# Side-chain replacements in a minibinder against RNase P component 2

The target was archaeal RNase P component 2.

Target sequence: MKKIKRHRYIYFEVSYVEDSLFCTHPELIQTIQKQTYKLYSKSTKELGLWVIYFDGTIGILKCYHKEKENVIKLLQSLTKIGIKTVIITTYKTSGTIQGISKKKLNYTH

Starting minibinder sequence: SEEQERLAREIYREMRRRFGDELAEIYREAVERIGLSEETEAIPLLFYALEIYFERLEERGELSEEKKKRVMKFALSVMGV

Computed backbone of the complex, before any changes:
């Protein structure tokens, strides 16, 4: 296998029906692993799926570019993380890393 | 790759300009120690550095919602959000 695998990043937010409970990073990982198997009969590794940040309300995922829509659908299918009822909002992100150097002139202001 | 190295340098420069030396040095050290690879690109290392920075600020009683939001807004802009 000599093909280079490209990645995409997905920004999402978690809203809680009950205000007193926050999900943990391990609960999120376990939920995503279970849902990936349920929906796609695959492991998260096969999607290149990684939780690179999660603080209970803001999350960032990484996945193979081909899997972006599958991962968005996975996130939107989640109604619980652990025992906590959640509403997950996904946000549009660029399909590639935007070059900060291409916008250098605008950044000096 | 060269693209990732350029992005990491730009992230470092902008962090230092916007938020000062502490966050920028955490990021520089992370890139140096962990290295840029297919698994650890410039963006994952950015969020790694943010977690360390927020933890340090919280331990010192210096983390505010406003500061956290400003830093996160920058990080999301690097992702094209």
């Amino acid at each position: 296998m000599k093909k280079i695998k490209r990645h995409r990043y997905i920004y999402f937010e978690v809203s809680y029906v009950e205000d007193s409970l926050f999900c943990t990073h391990p609960e999120l990982i376990q939920t995503i692993q279970k849902q990936t198997y349920k929906l796609y009969s695959k492991s998260t590794k096969e999607l290149g799926l990684w939780v690179i940040y999660f603080d209970g309300t803001i999350g960032i995922l990484k996945c193979y570019h081909k899997e972006k829509e599958n991962v968005i659908k996975l996130l939107q299918s989640l109604t619980k993380i652990g025992i906590k009822t959640v509403i997950i909002t996904t946000y549009k992100t660029s399909g590639t890393i935007q070059g900060i150097s291409k916008k250098k002139l605008n950044y000096t202001h | 790759s060269e693209e990732q190295e350029r992005l990491a340098r730009e992230i470092y420069r902008e962090m230092r300009r916007r938020f000062g030396d502490e966050l920028a040095e955490i990021y520089r050290e992370a890139v140096e120690r962990i290295g840029l690879s297919e698994e650890t690109e410039a963006i994952p290392l950015l969020f790694y550095a943010l977690e360390i920075y927020f933890e340090r600020l919280e331990e010192r009683g210096e983390l505010s919602e406003e500061k956290k939001k400003r830093v996160m807004k920058f990080a999301l802009s690097v992702m094209g959000v």

All structures and effects described here were computed rather than measured, with each outcome resting on a prediction of the interface.

## 1. K73R

Binder K73, in helix 4, had no consistent contact with the target. In a word, predicted binding with K73R was worse. The arginine also found no lasting partner, while binder E38 lost its packing against target H7 and binder P44 lost its packing against target I52. Nothing at position 73 itself explained these distant changes. The starting design remained the baseline.

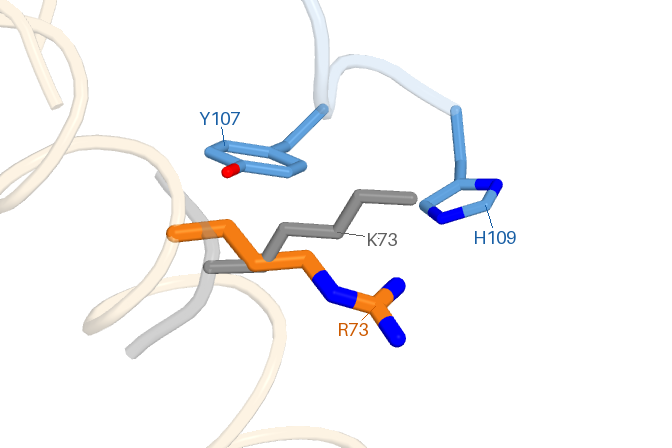
K73R near target Y107 and H109, with the old side chain in gray, the new one in orange and target residues in blue. The close-ups each come from a single predicted structure, whose polar contacts are dashed; the text follows the consensus of the predictions, so the two can differ.

## 2. T40V and P44D

Binder T40, in the loop before helix 3, had no regular target partner, while P44 in helix 3 lay against target Y9 and I52. The predicted effect of the pair on binding was negative, and the baseline was kept.

The binder shifted, with V40 meeting target R6. D44 packed against target R8 and Y9, forming a salt bridge to the former and a hydrogen bond to the latter's backbone. These gains may not have repaid the loss of the backbone hydrogen bonds from binder E38 and E39 to target K62.

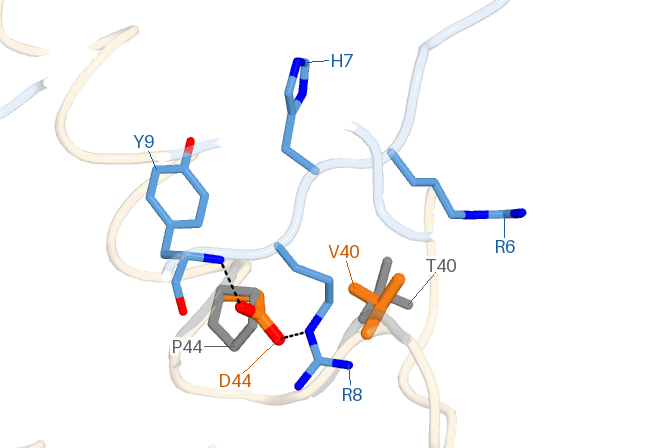
P44D and T40V with target R6, H7, R8 and Y9, the old binder overlaid on the new pose.

## 3. Y48K and E51R

Both replacements were in binder helix 3, where Y48 made no sustained target contact and E51 rested against target Y53. Given these changes, the variant was expected to surpass the baseline in binding, and it became the new baseline.

R51 kept the contact with target Y53 and added a hydrogen bond to the backbone of target I52. K48 stayed free, and binder E38 let go of target H7 and K62. Arginine can donate a hydrogen bond to a backbone carbonyl, which glutamate cannot. That may explain the gain, although neither replacement was tested alone.

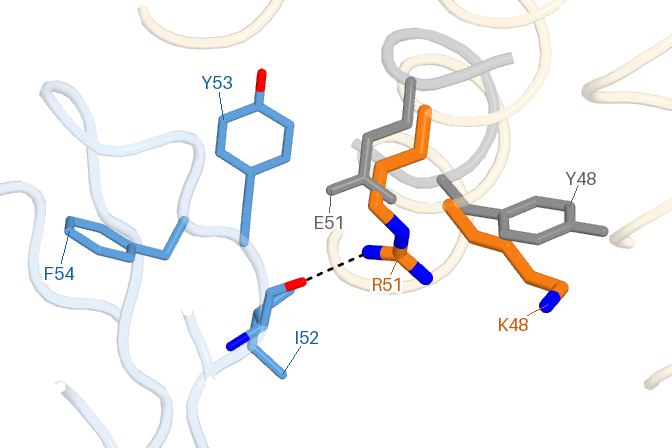
E51R and Y48K beside target I52, Y53 and F54.

## 4. P44D

Binder P44, early in helix 3 and in contact with target Y9 and I52, was now replaced alone. The prediction marked P44D as affinity-enhancing, and it joined Y48K and E51R in the baseline.

D44 packed against target Y9 and K62, hydrogen-bonding to the tyrosine and forming a salt bridge with the lysine. Proline's side chain can make neither bond, and together they probably outweighed a lost backbone hydrogen bond between binder M79 and target S94. In variant 2 the same aspartate had paired with target R8 in a shifted pose, so its value seemed to depend on the surrounding binder sequence.

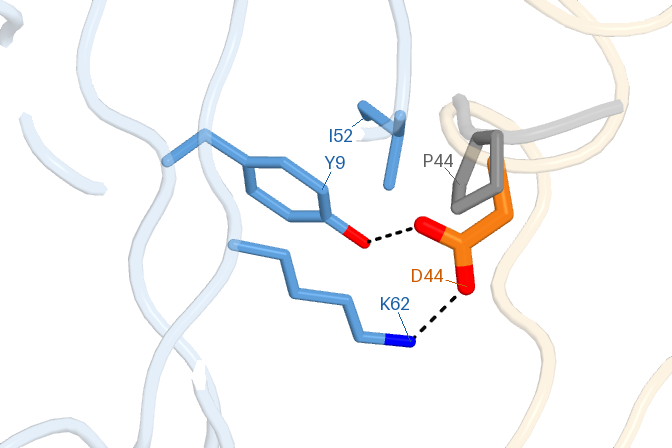
P44D among target Y9, I52 and K62.

## 5. S1D and K73R

Neither S1, at the binder's N-terminus, nor K73 in helix 4 regularly touched the target. The word for their combined predicted effect was neutral. Neither new residue engaged the target, which fit the unchanged outcome, and the earlier penalty with K73R was not apparent in this setting. Variant 4 remained the baseline.

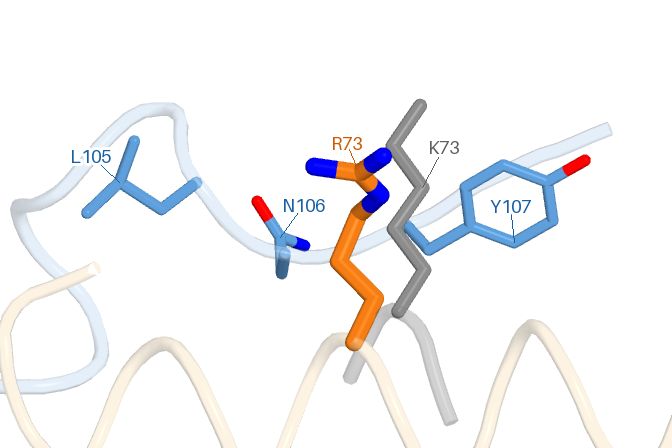
K73R near target L105, N106 and Y107.

## 6. V78A

Binder V78, in helix 4, sat against target I100. The computed effect of V78A on binding was negative. Alanine no longer reached the target, and binder I43 also lost contact with target I97. The valine's branched side chain probably helped cover the hydrophobic patch formed by these two target isoleucines, and it was retained.

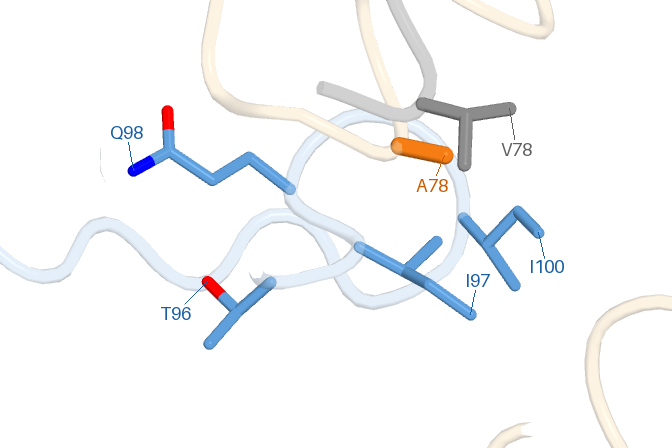
V78A with target T96, I97, Q98 and I100.

## 7. E39R and I43L

Binder loop residue E39 hydrogen-bonded through its backbone to target K62, and I43 in helix 3 touched target Y9 and I97. With both replaced, the variant was expected to fall far short of the baseline in binding, and it was dropped.

No reliable binding arrangement emerged, so new contacts could not be assigned. An arginine near target K62 might have been repelled, or leucine might have fit poorly in the isoleucine's space, but these possibilities were not separated.

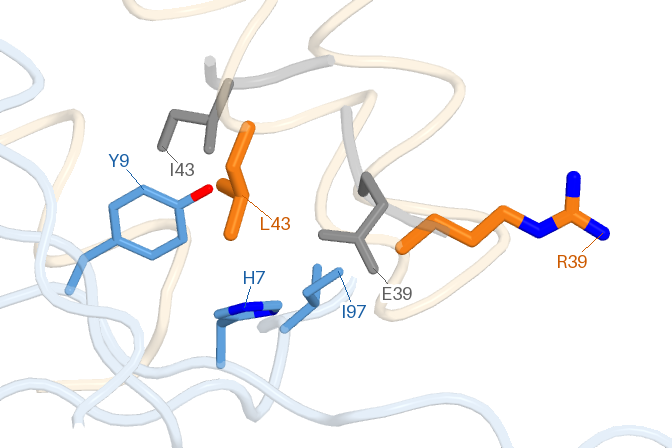
I43L and E39R with target H7, Y9 and I97.

## 8. E10R and M79L

Binder E10, in helix 1, only grazed target I100 and S101, while M79 in helix 4 packed against target Y9 and I60. The pair was predicted to be affinity-preserving. R10 settled against target I100, and L79 kept both of methionine's partners, suggesting that another hydrophobic side chain of similar size could serve there. Neither replacement was carried forward.

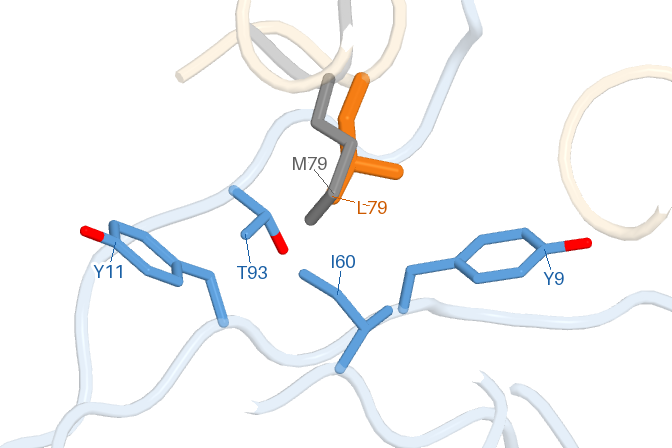
M79L among target Y9, Y11, I60 and T93.

## 9. L76S

Binder L76, in helix 4, lay against target Y11. Put briefly, predicted binding with L76S was far worse, and the leucine stayed.

Serine still touched target Y11, but the binder moved. Binder I43 lost target I97 and binder V81 lost target Y11, while binder M79 gained that tyrosine and binder E41 hydrogen-bonded to target H7. A small polar side chain probably could not supply leucine's hydrophobic surface against the aromatic ring, even while remaining in contact.

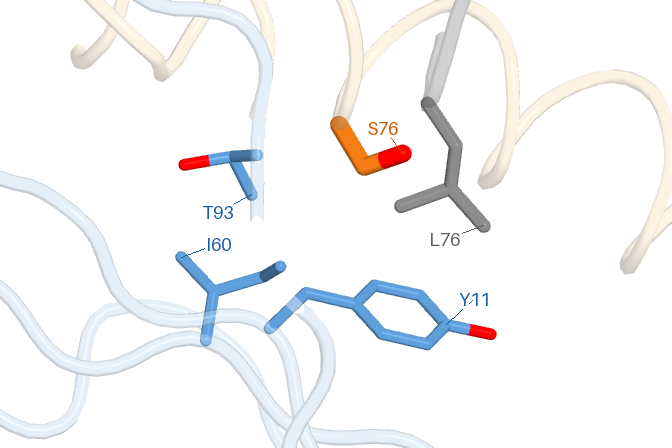
L76S beside target Y11, I60 and T93.

## 10. E38K, I43V, F47S and V78I

Binder loop residue E38 touched target I4. In helix 3, I43 contacted target Y9 and I97, and F47 covered target I52, Y53 and I60. V78 in helix 4 met target I100. The modelled effect of these replacements on binding was strongly negative, and none was kept.

In an altered pose, K38 had no lasting partner, V43 retained only target Y9, S47 retained only target I52, and I78 merely brushed target I100. Hydrogen bonds from the binder loop to target K62 and Y9 also disappeared. Lost hydrophobic bulk on helix 3 was a plausible cause, though no single replacement could be blamed.

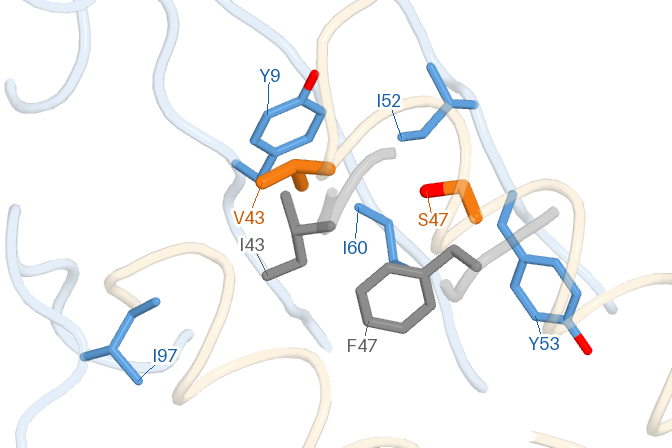
F47S and I43V with target Y9, I52, Y53, I60 and I97.

## 11. F47N, R51K, K68N and V78I

In binder helix 3, F47 contacted target I52, Y53 and I60, and R51 lay along target Y53. In helix 4, K68 formed a salt bridge with target D55, and V78 touched target I100. Given these replacements, expected binding fell well below that of the baseline, which stood.

The binder could not be placed with confidence. Removing an aromatic ring and a charge pair together may have undermined the grip of both helices, but the individual effects were unresolved.

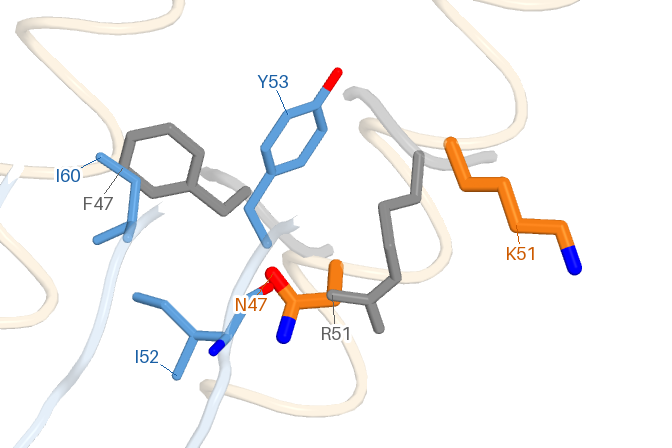
F47N and R51K with target I52, Y53 and I60, the variant overlaid on the earlier design's pose.

## 12. E10I, E38M, E39P and L76F

Binder E10 in helix 1 skimmed target I100 and S101, and L76 in helix 4 contacted target Y11. In the binder loop, E38 touched target I4 and the E39 backbone hydrogen-bonded to target K62. The prediction classed this variant as sharply affinity-lowering, and it was set aside.

I10 reached target L105, P39 preserved the backbone bond, and F76 touched target Y11 and I60. M38 had no steady partner, and binder M72 lost target I58. These modest changes did not account for so large a drop.

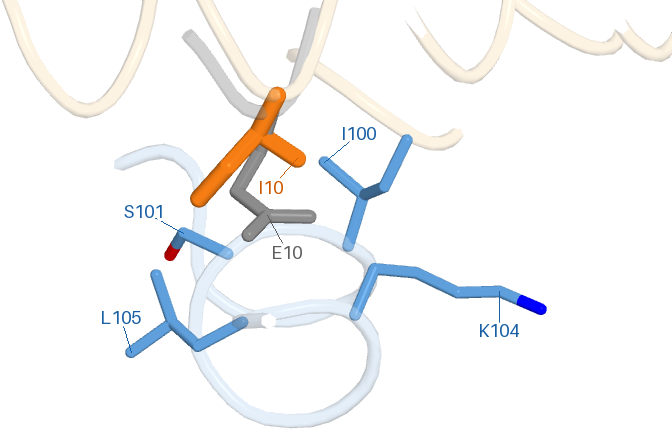
E10I near target I100, S101, K104 and L105.

## 13. T40V and E65R

Binder T40 in the loop and E65 in helix 4 both lacked persistent target contacts. Summed up in a word, the predicted result was neutral. V40 grazed target K62, R65 remained unengaged, and binder E38 lost target I4. Both sites were probably too peripheral for these replacements to matter, and the baseline was unchanged.

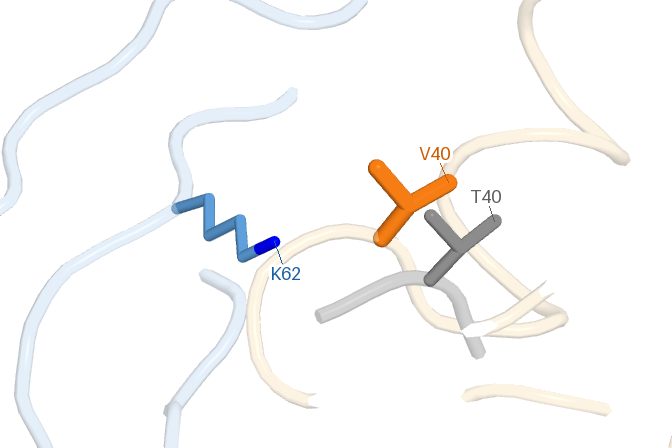
T40V beside target K62.

## 14. E14W, E38I, K68W and V81W

Binder E14 in helix 1 touched target I100, and loop residue E38 touched target I4. K68 in helix 4 paired with target D55, and the C-terminal V81 rested on target Y11 and T93. The predicted effect on binding was heavily negative, so the baseline held.

The binder repositioned, leaving W14 without a partner and I38 just within reach of target H7. W68 met target I58 and I100. W81 spread over target Y9, I10, Y91, T93 and S94, with a backbone hydrogen bond to the last. However, the salt bridge was gone, binder E39 lost target K62, and binder L7 and I43 lost target I97. The bulky tryptophans may have found new contacts at the expense of a better overall fit.

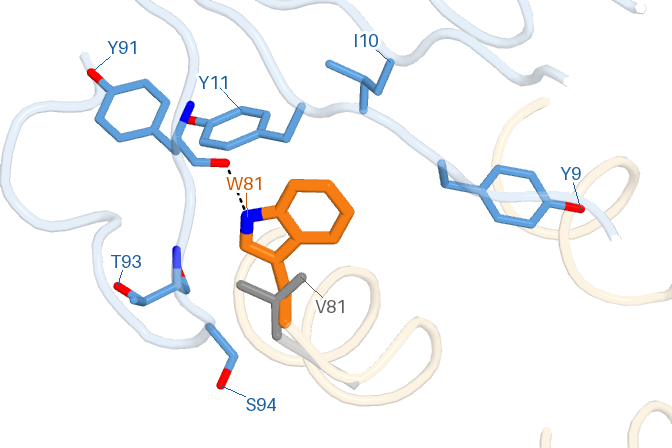
V81W with target Y9, I10, Y11, Y91, T93 and S94, the old binder overlaid on the new pose.

## 15. T40V

Binder loop residue T40, which had no stable target contact, was replaced alone. Given T40V, the variant was expected to equal the baseline in binding, and it was not adopted.

As in variant 13, valine made marginal contact with target K62 and binder E38 lost target I4. Threonine and valine are similar in shape, and the hydroxyl appeared dispensable on this baseline.

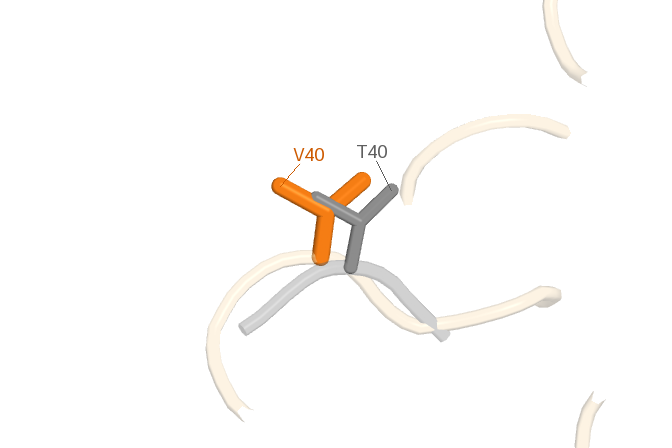
T40V, with no target residue near enough to be drawn.

## 16. E39L, D44L, F54L and K68E

The backbone of binder loop residue E39 bonded to target K62. In helix 3, D44 bonded to target Y9 and K62, and F54 touched target Y53. K68 in helix 4 paired with target D55. The combination was computed to be severely affinity-lowering and was discarded.

There was no dependable pose to inspect. Leucine could not reproduce aspartate's polar bonds, and E68 would have brought a like charge toward target D55. Either could have contributed, as could the other replacements.

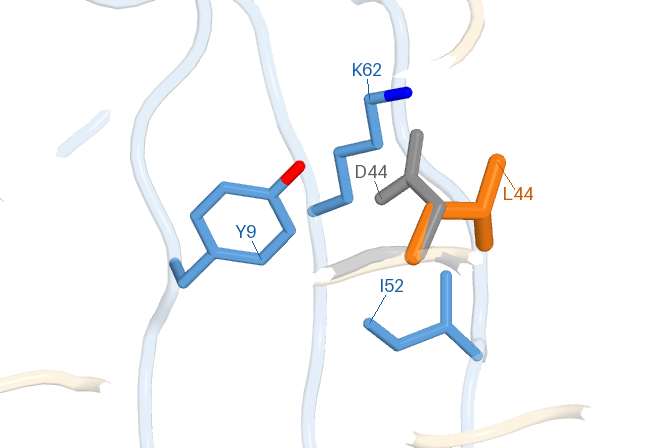
D44L with target Y9, I52 and K62, the variant overlaid on the earlier design's pose.

## 17. E14Q, E39R, F47N and L76I

Binder E14 in helix 1 contacted target I100, and the loop backbone at E39 bonded to target K62. F47 in helix 3 covered target I52, Y53 and I60, while L76 in helix 4 met target Y11. In short, predicted binding was much worse, and variant 4 remained the baseline.

The binder's placement was too uncertain to give contacts. E39R and F47N had each appeared in an earlier variant with the same result, which cast suspicion on both without isolating either.

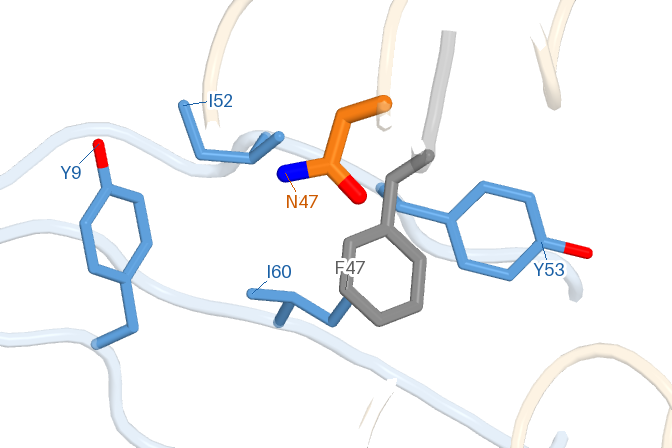
F47N with target Y9, I52, Y53 and I60.

## 18. T40I and F74Y

Binder loop residue T40 had no regular partner, whereas F74 in helix 4 touched target I100. The predicted effect of the pair on binding was neutral, and neither was retained. I40 brushed target K62, and Y74 no longer held a target contact. This suggested that position 74 mattered less than binder V78 in covering target I100.

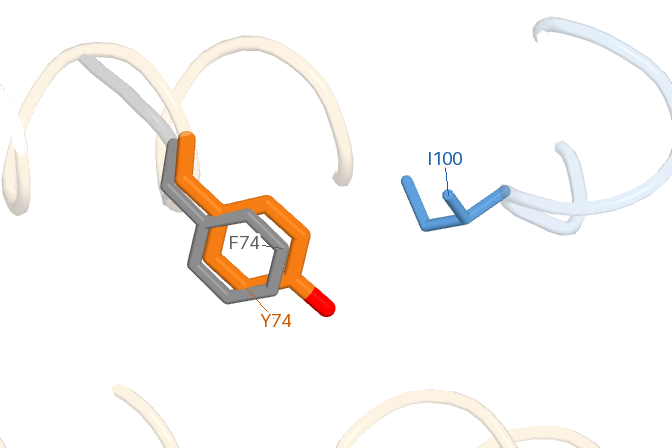
F74Y near target I100.

## 19. S1D, Y27H, E55R and K73R

Binder S1 lay at the N-terminus, Y27 in helix 2, E55 in helix 3 and K73 in helix 4, all without sustained target contacts. Given these replacements, the variant was expected to outdo the baseline in binding, and all were carried forward.

D1 only grazed target K3, as R73 did target H109, while H27 and R55 stayed unengaged. Binder E41 lost its hydrogen bond to target Y9, and binder M72 lost target I58. The contacts did not explain the gain. Because S1D and K73R together had been neutral on this baseline, Y27H, E55R or both probably contributed, perhaps through the binder's fold or charge distribution.

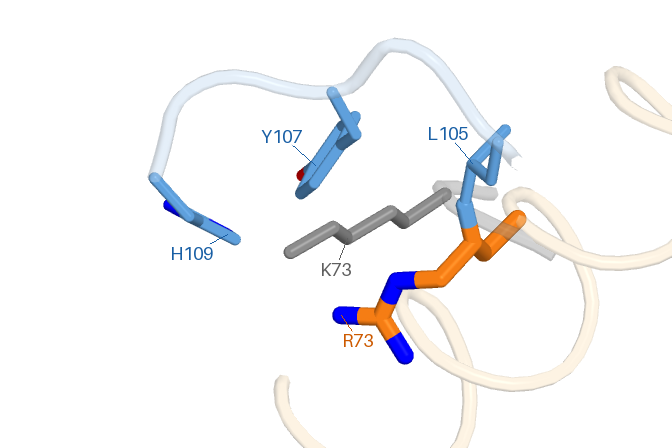
K73R near target L105, Y107 and H109.

## The final design

Variant 19 was the best overall, with far better predicted binding than the starting design. It carried S1D, Y27H, P44D, Y48K, E51R, E55R and K73R, and its interface was modelled with confidence.

Final sequence: DEEQERLAREIYREMRRRFGDELAEIHREAVERIGLSEETEAIDLLFKALRIYFRRLEERGELSEEKKKRVMRFALSVMGV

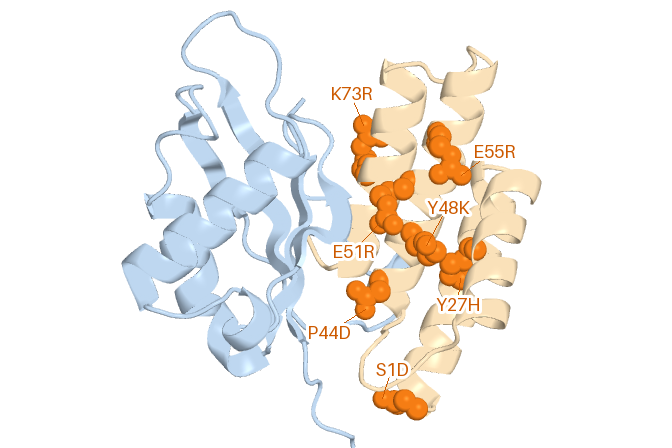
The final complex, with the target in pale blue, the binder in pale orange and side chains that differ from the start as orange spheres.

## What the predictions favored

The predictions favored hydrophobic side chains on binder helices 3 and 4, laid across the target's strands. Binder F47 covered target I52, Y53 and I60, binder I43 and M79 met target Y9, and binder L76 and the terminal V81 met target Y11. Binder F54 and M72 added packing on target Y53. Single replacements supported leucine over serine at position 76, and valine over alanine at 78, opposite target I100. Leucine appeared acceptable at 79.

Around this core, the favored polar groups were aspartate at binder position 44, facing target Y9 and K62, and arginine at 51, reaching the backbone of target I52. The aspartate's benefit appeared with Y48K and E51R already in place. The best design also kept a lysine at 68 opposite target D55, and had backbone hydrogen bonds from binder E39 to target K62 and from binder G80 to target S94.

The predictions disfavored small or polar residues in the hydrophobic core. Variants that replaced binder E39, I43, F47 or K68 all fared far worse, although each carried several changes. Every variant that shifted the pose also had poorer predicted binding, so the favored route was to add complementary polar contacts while preserving the existing packing.